# Nanobody substitutions at the surface of a DUF3791 protein

An arginine stood in a loop next to a helix bearing exposed nonpolar side chains, and the starting nanobody surrounded it with polar groups. The target was the DUF3791 domain-containing protein of Selenobaculum gbiensis, of which the sequence below may represent one domain. Everything said here about binding derives from predictions of the interface, with structures and outcomes alike computed rather than measured.

Target: MADMMDIMKISHHKAQKLMQRWIQRKFIPRQCFYYRYQGMFIGIDNTEGECFVENFKDLRTCLDWCHGIFEISELDEYKRQYRLGDDSIA

Starting nanobody: QVQLVESGGALVQPGGSLRLSCAASGFLVRKGVLRWYRQAPGKEREWVAGMLASAGVTSYEDSVKGRFTISRDDARNTVYLQMNSLKPEDTAVYYCNVELGTDYWGQGTQVTVSS

Predicted complex (target, then binder):
Amino acid sequence: MADMMDIMKISHHKAQKLMQRWIQRKFIPRQCFYYRYQGMFIGIDNTEGECFVENFKDLRTCLDWCHGIFEISELDEYKRQYRLGDDSIA
Amino acid sequence: QVQLVESGGALVQPGGSLRLSCAASGFLVRKGVLRWYRQAPGKEREWVAGMLASAGVTSYEDSVKGRFTISRDDARNTVYLQMNSLKPEDTAVYYCNVELGTDYWGQGTQVTVSS
Repeated sequence: MADMMDIMKISHHKAQKLMQRWIQRKFIPRQCFYYRYQGMFIGIDNTEGECFVENFKDLRTCLDWCHGIFEISELDEYKRQYRLGDDSIA
Repeated sequence: QVQLVESGGALVQPGGSLRLSCAASGFLVRKGVLRWYRQAPGKEREWVAGMLASAGVTSYEDSVKGRFTISRDDARNTVYLQMNSLKPEDTAVYYCNVELGTDYWGQGTQVTVSS
């Protein structure tokens, strides 16, 4: 229940401005955002104030990452678990 | 041990170019927020340029935009600042900063632009 926070979809332009603000050490809302760019889904996780940014090929993986289902170091294990249900040969 | 070591600072004529390097050890620059700051005599340290490495997003202070370029070499784990069209007001000690969980700072490298 506590992990059902809204993940805000933003435009590529708004995402650039958001990340540029972080680079300049300016305020960023404590939440997770995502955007699409060049066929990828990019997550921006600032829920703990550290503004992690990761790229994913599919939206489900991006949203699961934002919800804390897995850490980026666990991505291969996560993909192996869910790829068995996706039509990919493991 | 985490360490950042800047190099490349020099005396250069107005209009000249320099490339600063910041070699990192103990962590991957690809994972962090990469920044260059500078501090001129008698002034506070000011932000110059930055890159959010994983997204490739860059930002520059207005007075250096178009003249300075931040970049990185992941194989050498090194951050760069290419400085072109240098002006006397660019004279400062330049500091490399990498944020990855916490802030890491180098010792600085002196850039002097003077005829």

Residues were numbered sequentially along each chain, without an antibody numbering scheme. The target arginine, R25, formed salt bridges with binder E99 and D103 and hydrogen bonds with binder Y37 and N97. Binder R35 lay against it and hydrogen-bonded to the backbone of target W22 and I23. Binder V33, W47 and much of CDR2 covered the target helix from M19 to Q24.

All substitutions were in the binder. Each trial was built on and compared with the best design so far, termed the reference.

## Trial 1: S59W

S59W in CDR2 gave a poorer predicted binder. The serine had rested against target Q20 and I23 and hydrogen-bonded to Q24. Tryptophan spread across M19, Q20, W22 and I23 but gave up that bond, and the pose shifted. Binder R35 lost its bond to the target W22 backbone, Y37 its bond to R25, and V33 its contact with I23. The ring was probably too bulky for the original arrangement.

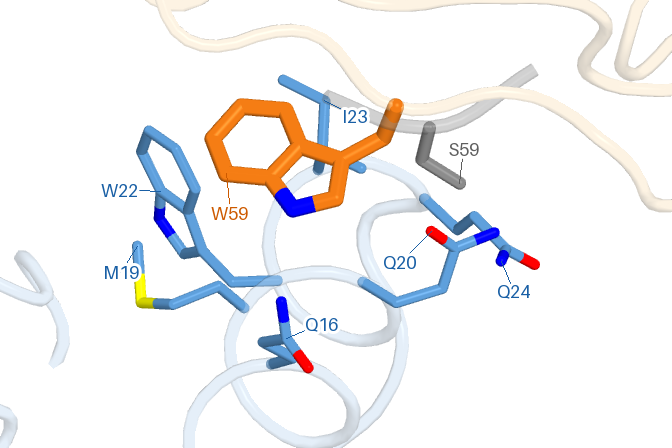
S59W with target M19, Q20, W22, I23 and Q24, with the old side chain gray, the new one orange and target residues blue, as in all close-ups. In every panel, a dashed line is a polar contact in that particular model; some don't hold up in repeat predictions, and the text doesn't count them.

## Trial 2: L52I/S59D

Predicted affinity rose with L52I/S59D, both in CDR2. Isoleucine retained leucine's contacts with target M19 and I23 and exchanged V53 for W22. Aspartate, a compact hydrogen-bond acceptor, reproduced serine's packing on Q20 and I23 and its bond to Q24. Either might have improved the fit to the helix, but their contributions were not separated. This variant became the reference.

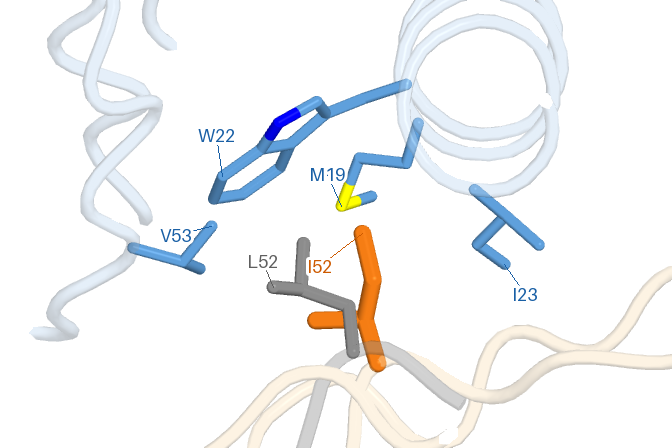
L52I with target M19, W22, I23 and V53.

## Trial 3: M51Y

The calculation disfavored M51Y in CDR2. Methionine and tyrosine each only grazed target I23. Nearby, binder I52 gained contact with target V53, and S54 gained hydrogen bonds to V53 and N55. The contacts did not explain the decline, and the reference was retained.

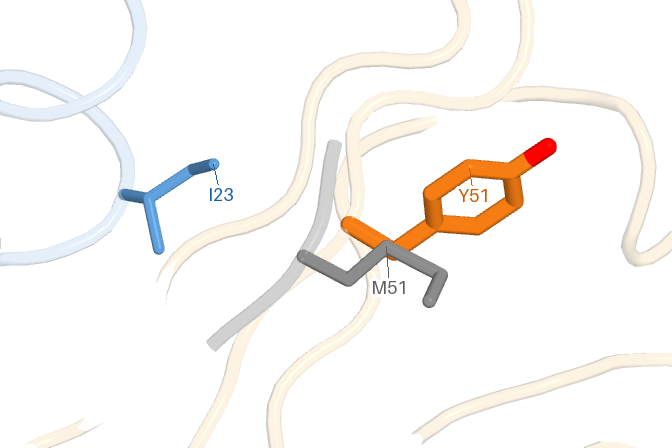
M51Y with target I23.

## Trial 4: V57Y

With V57Y in CDR2, predicted affinity decreased. Valine had packed on target M19 alone, whereas tyrosine also reached Q16, Q20 and I23. Binder D59 gained a hydrogen bond to Q20, and S54 one to the V53 backbone. However, the T58 backbone lost its bond to Q20, and D59 no longer packed on Q20 or I23. The ring appeared to crowd its neighbors and was not kept.

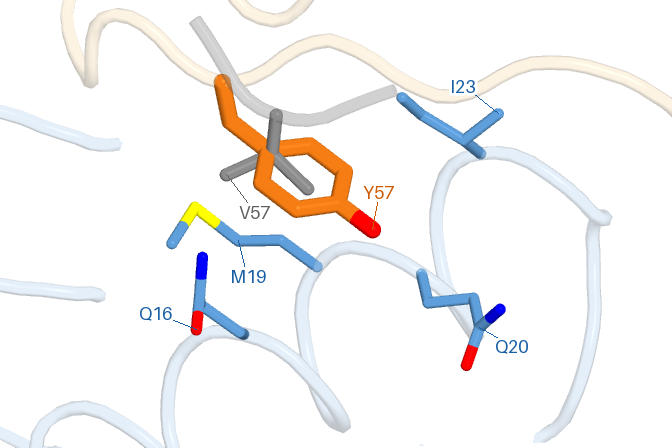
V57Y with target Q16, M19, Q20 and I23.

## Trial 5: E99D

E99D in CDR3 left predicted affinity essentially unchanged. In the reference, glutamate lay against target W22, while the shorter aspartate formed a salt bridge with R25. Binder I52 also traded W22 for V53, and S54 gained bonds to target V53 and N55. These gains and losses may have balanced, and E99 stayed.

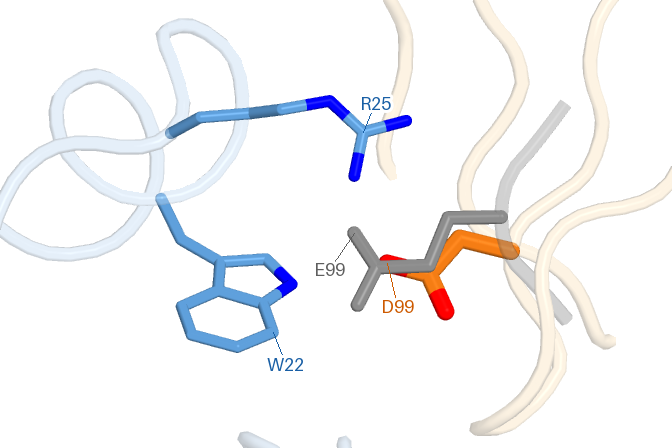
E99D with target W22 and R25.

## Trial 6: G101R/D103G

The CDR3 pair G101R/D103G was disfavored by the calculation. Arginine packed on target E50, which glycine had scarcely reached. Removing the D103 carboxylate abolished a salt bridge with target R25, and binder E99 lost contact with W22. The missing charge pair was a plausible cause, although D103G was not tested alone. Neither substitution was kept.

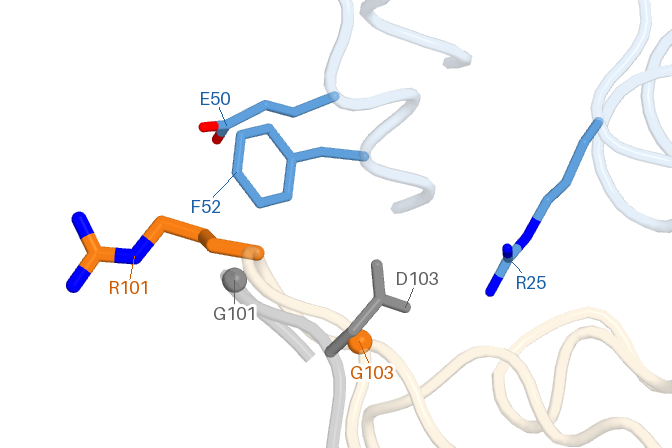
G101R/D103G with target R25, E50 and F52.

## Trial 7: G101Y

G101Y was neither a better nor a poorer predicted binder. Tyrosine replaced glycine's marginal contact with target E50 by packing on F52. Binder I52 again switched from target W22 to V53, and S54 bonded to the V53 backbone. The aromatic pairing brought no evident net benefit, so the reference stood.

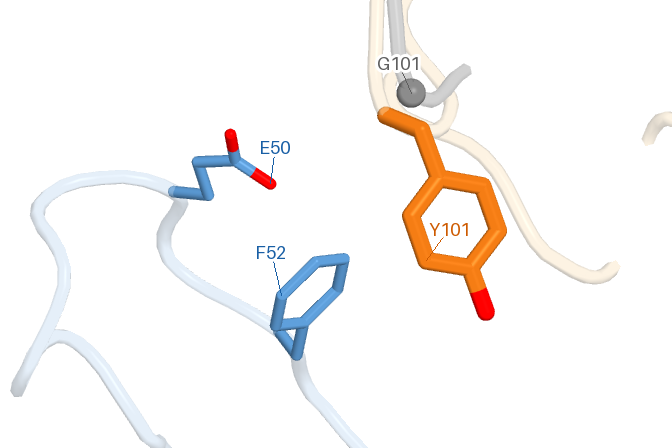
G101Y with target E50 and F52.

## Trial 8: I52L/S54A

Predicted affinity held steady with I52L/S54A in CDR2. The restored leucine contacted target M19, I23 and V53, leaving W22, and alanine brushed V53 as lightly as serine had. Binder D59 lost its packing on I23. The result hinted that D59 mattered more than I52 in trial 2, though the accompanying S54A left this uncertain. The reference remained L52I/S59D.

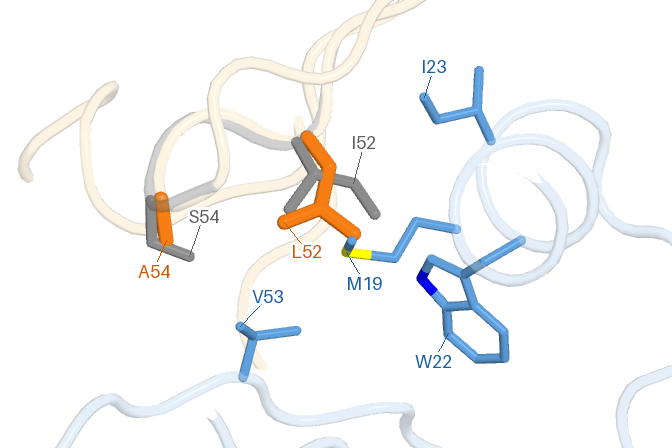
I52L/S54A with target M19, W22, I23 and V53.

## Trial 9: K31R

K31R in CDR1 produced a better predicted binder. Lysine had made no persistent target contact, whereas arginine packed on I72 in a target loop. Binder I52 moved its contact from W22 to V53, and S54 gained bonds to V53 and N55. Those CDR2 changes had also appeared without benefit in trials 3 and 5, making the I72 contact the likelier explanation. Arginine carries the same charge but offers a broad, flat end for packing. K31R joined the reference.

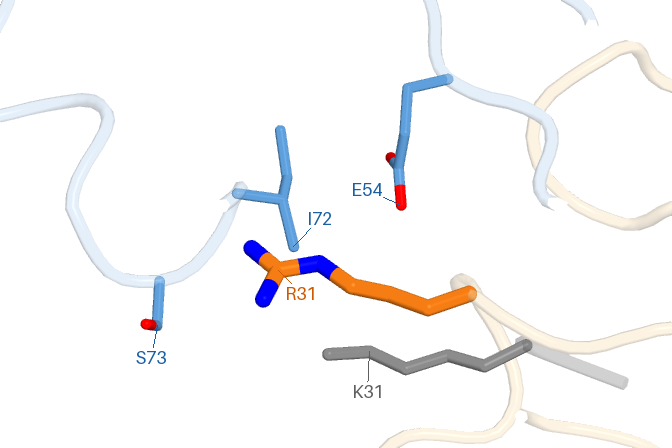
K31R with target E54, I72 and S73.

## Trial 10: V33T

Predicted affinity increased with V33T in CDR1. Valine had packed on target W22. Threonine, similar in shape but bearing a hydroxyl, kept that packing, hydrogen-bonded to W22 and also touched I23. Binder I52 regained W22, while E99 lost a hydrogen bond to it. Offering both nonpolar surface and a polar partner probably suited the tryptophan, and V33T was carried forward.

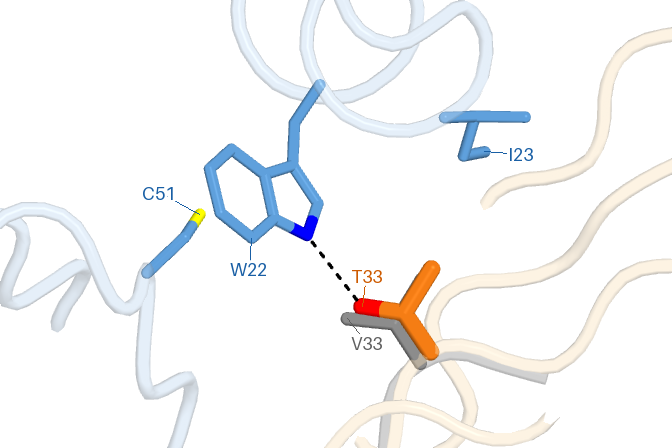
V33T with target W22, I23 and C51.

## Trial 11: G101R

The calculation was indifferent to G101R alone. Glycine had been only loosely in contact with target E50 and F52, while arginine formed a salt bridge with E50 and packed on F52. As with tyrosine, the added contacts may have been too peripheral to matter. This pointed further to D103G as the liability in trial 6, albeit on a different reference. G101 was retained.

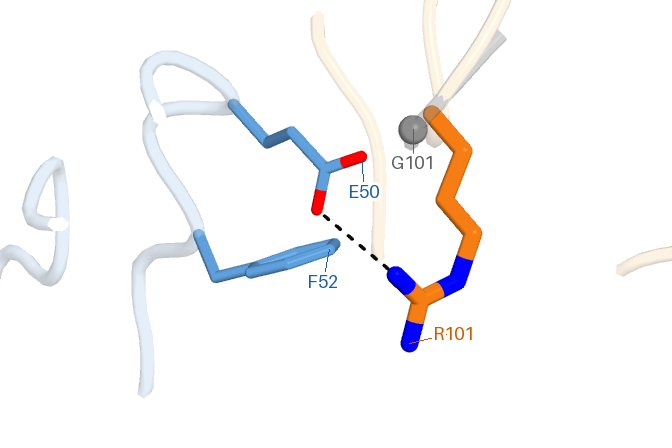
G101R with target E50 and F52.

## Trial 12: S54I/V57N

S54I/V57N in CDR2 made no appreciable difference to predicted affinity. Serine had packed on target V53 and bonded to its backbone, with a further bond from its own backbone to N55. Isoleucine replaced these bonds with packing along V53, E54 and N55. Asparagine touched M19 as valine had. Binder I52 lost W22, and T58 lost its bond to Q20. Added packing may have offset the losses, and the reference stood.

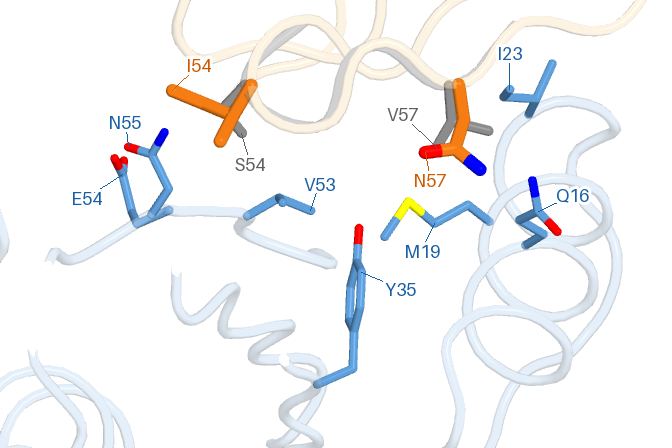
S54I/V57N with target M19, I23, V53, E54 and N55.

## Trial 13: R35Y

Predicted affinity fell sharply with R35Y in CDR1. Despite the like charge of nearby target R25, the binder arginine had packed on I23 and R25 and bonded to the backbone of both W22 and I23. Tyrosine kept the packing and the I23 bond but lost the W22 bond, and binder L100 lost contact with target F52. A single hydroxyl apparently could not replace a guanidinium group able to engage both backbone carbonyls. R35 was retained.

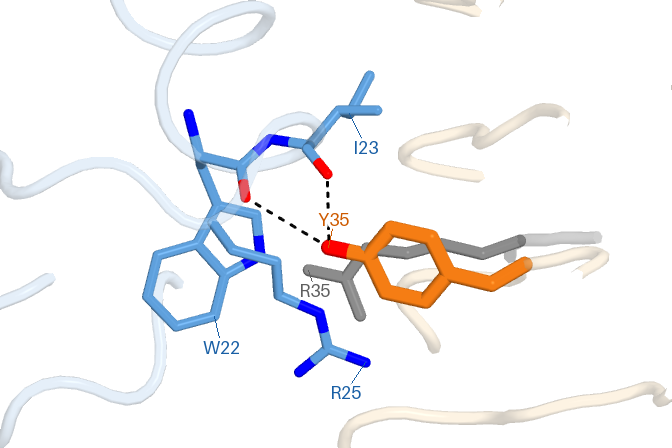
R35Y with target W22, I23 and R25.

## Trial 14: R35Y/G50I

R35Y/G50I was a far poorer predicted binder. The variant could not be placed reliably on the target, so no new contacts could be assigned. In the reference, G50 of CDR2 only skirted target I23, and isoleucine might have crowded that space. Since R35Y alone was strongly disfavored, the share due to G50I was unclear. The pair was discarded.

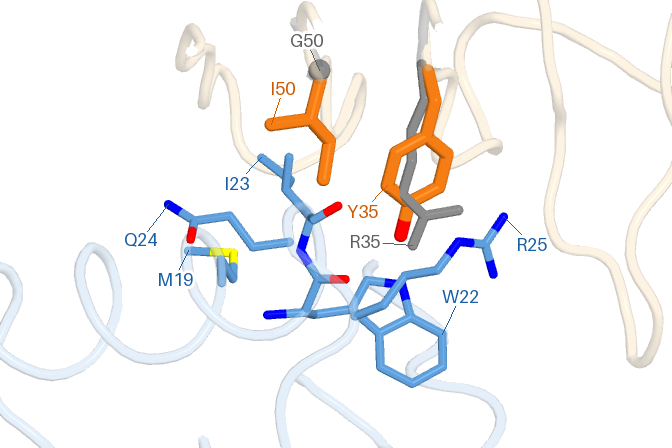
R35Y/G50I laid onto the reference pose, with target M19, W22, I23, Q24 and R25.

## Trial 15: S54A

With S54A alone, predicted affinity stayed about level. Alanine lost the serine's hydrogen bond to the target V53 backbone, but packed on V53 and E54 and preserved the bond from its own backbone to N55. In line with trials 8 and 12, the hydroxyl seemed dispensable. The reference was unchanged.

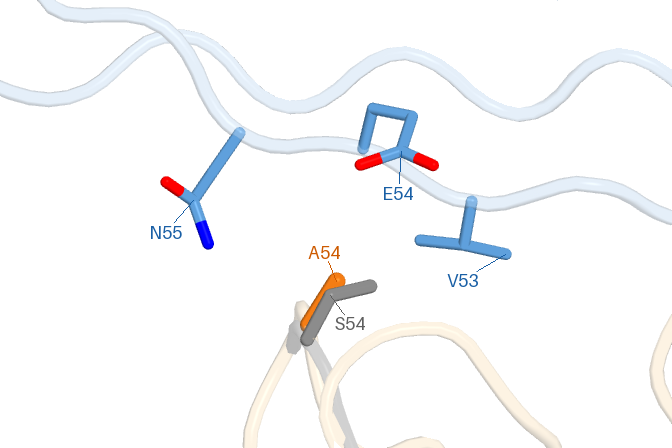
S54A with target V53, E54 and N55.

## Trial 16: R35L

The calculation strongly disfavored R35L. Leucine packed only on target I23, losing both backbone hydrogen bonds and the contact with R25. Binder R31 also lost I72, D59 lost I23, and L100 lost F52. As with tyrosine, relief of the like-charge pairing did not compensate, suggesting that the arginine's bonds helped seat the wider interface. R35L was not kept.

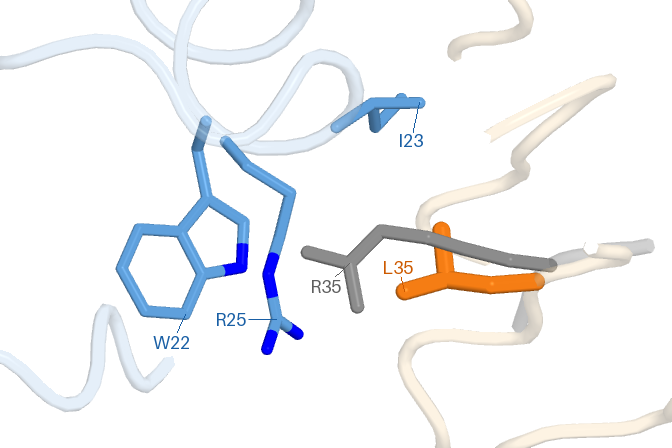
R35L with target W22, I23 and R25.

## The final design: K31R/V33T/L52I/S59D

The best design overall was the reference established in trial 10. It was a far better predicted binder than the starting nanobody, and its interface was modelled with confidence.

Final nanobody: QVQLVESGGALVQPGGSLRLSCAASGFLVRRGTLRWYRQAPGKEREWVAGMIASAGVTDYEDSVKGRFTISRDDARNTVYLQMNSLKPEDTAVYYCNVELGTDYWGQGTQVTVSS

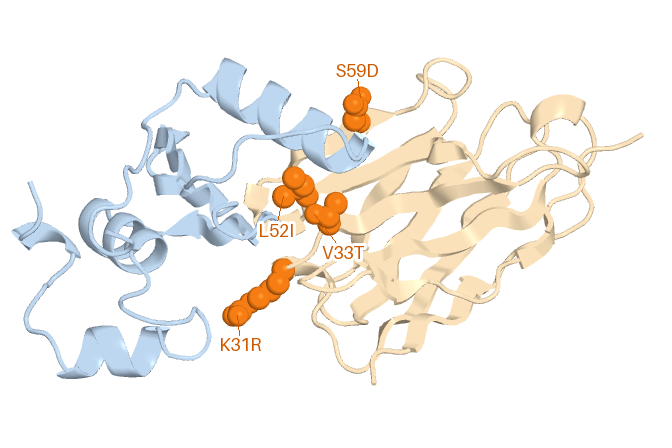
The final complex, with the target pale blue, the binder pale orange and side chains differing from the start shown as orange spheres.

## What the predictions favored against this target

The interface centered on target W22, I23 and R25. The predictions most clearly favored arginine at binder position 35, where it bonded to the backbone of W22 and I23 despite the neighboring positive charge. Around target R25, they supported keeping the carboxylate of binder D103, with either glutamate or aspartate at 99. Binder Y37 and N97 also bonded to R25, and W47 covered I23 and Q24, but these were not varied.

Along the target helix, the predictions favored threonine at binder position 33 to pack on and bond to W22. They accommodated a branched aliphatic residue at 52 and a compact polar one at 59 facing Q24, with I52/D59 favored as a pair. Arginine at 31 was preferred to lysine and extended the interface to target I72.

Binder positions 54 and 101 tolerated varied side chains without predicted gain. The changes to avoid were replacement of R35, large aromatic residues at 51, 57 or 59 and, probably, removal of the D103 charge. Added contacts did not by themselves raise predicted affinity, especially when they came at the expense of existing hydrogen bonds to the helix.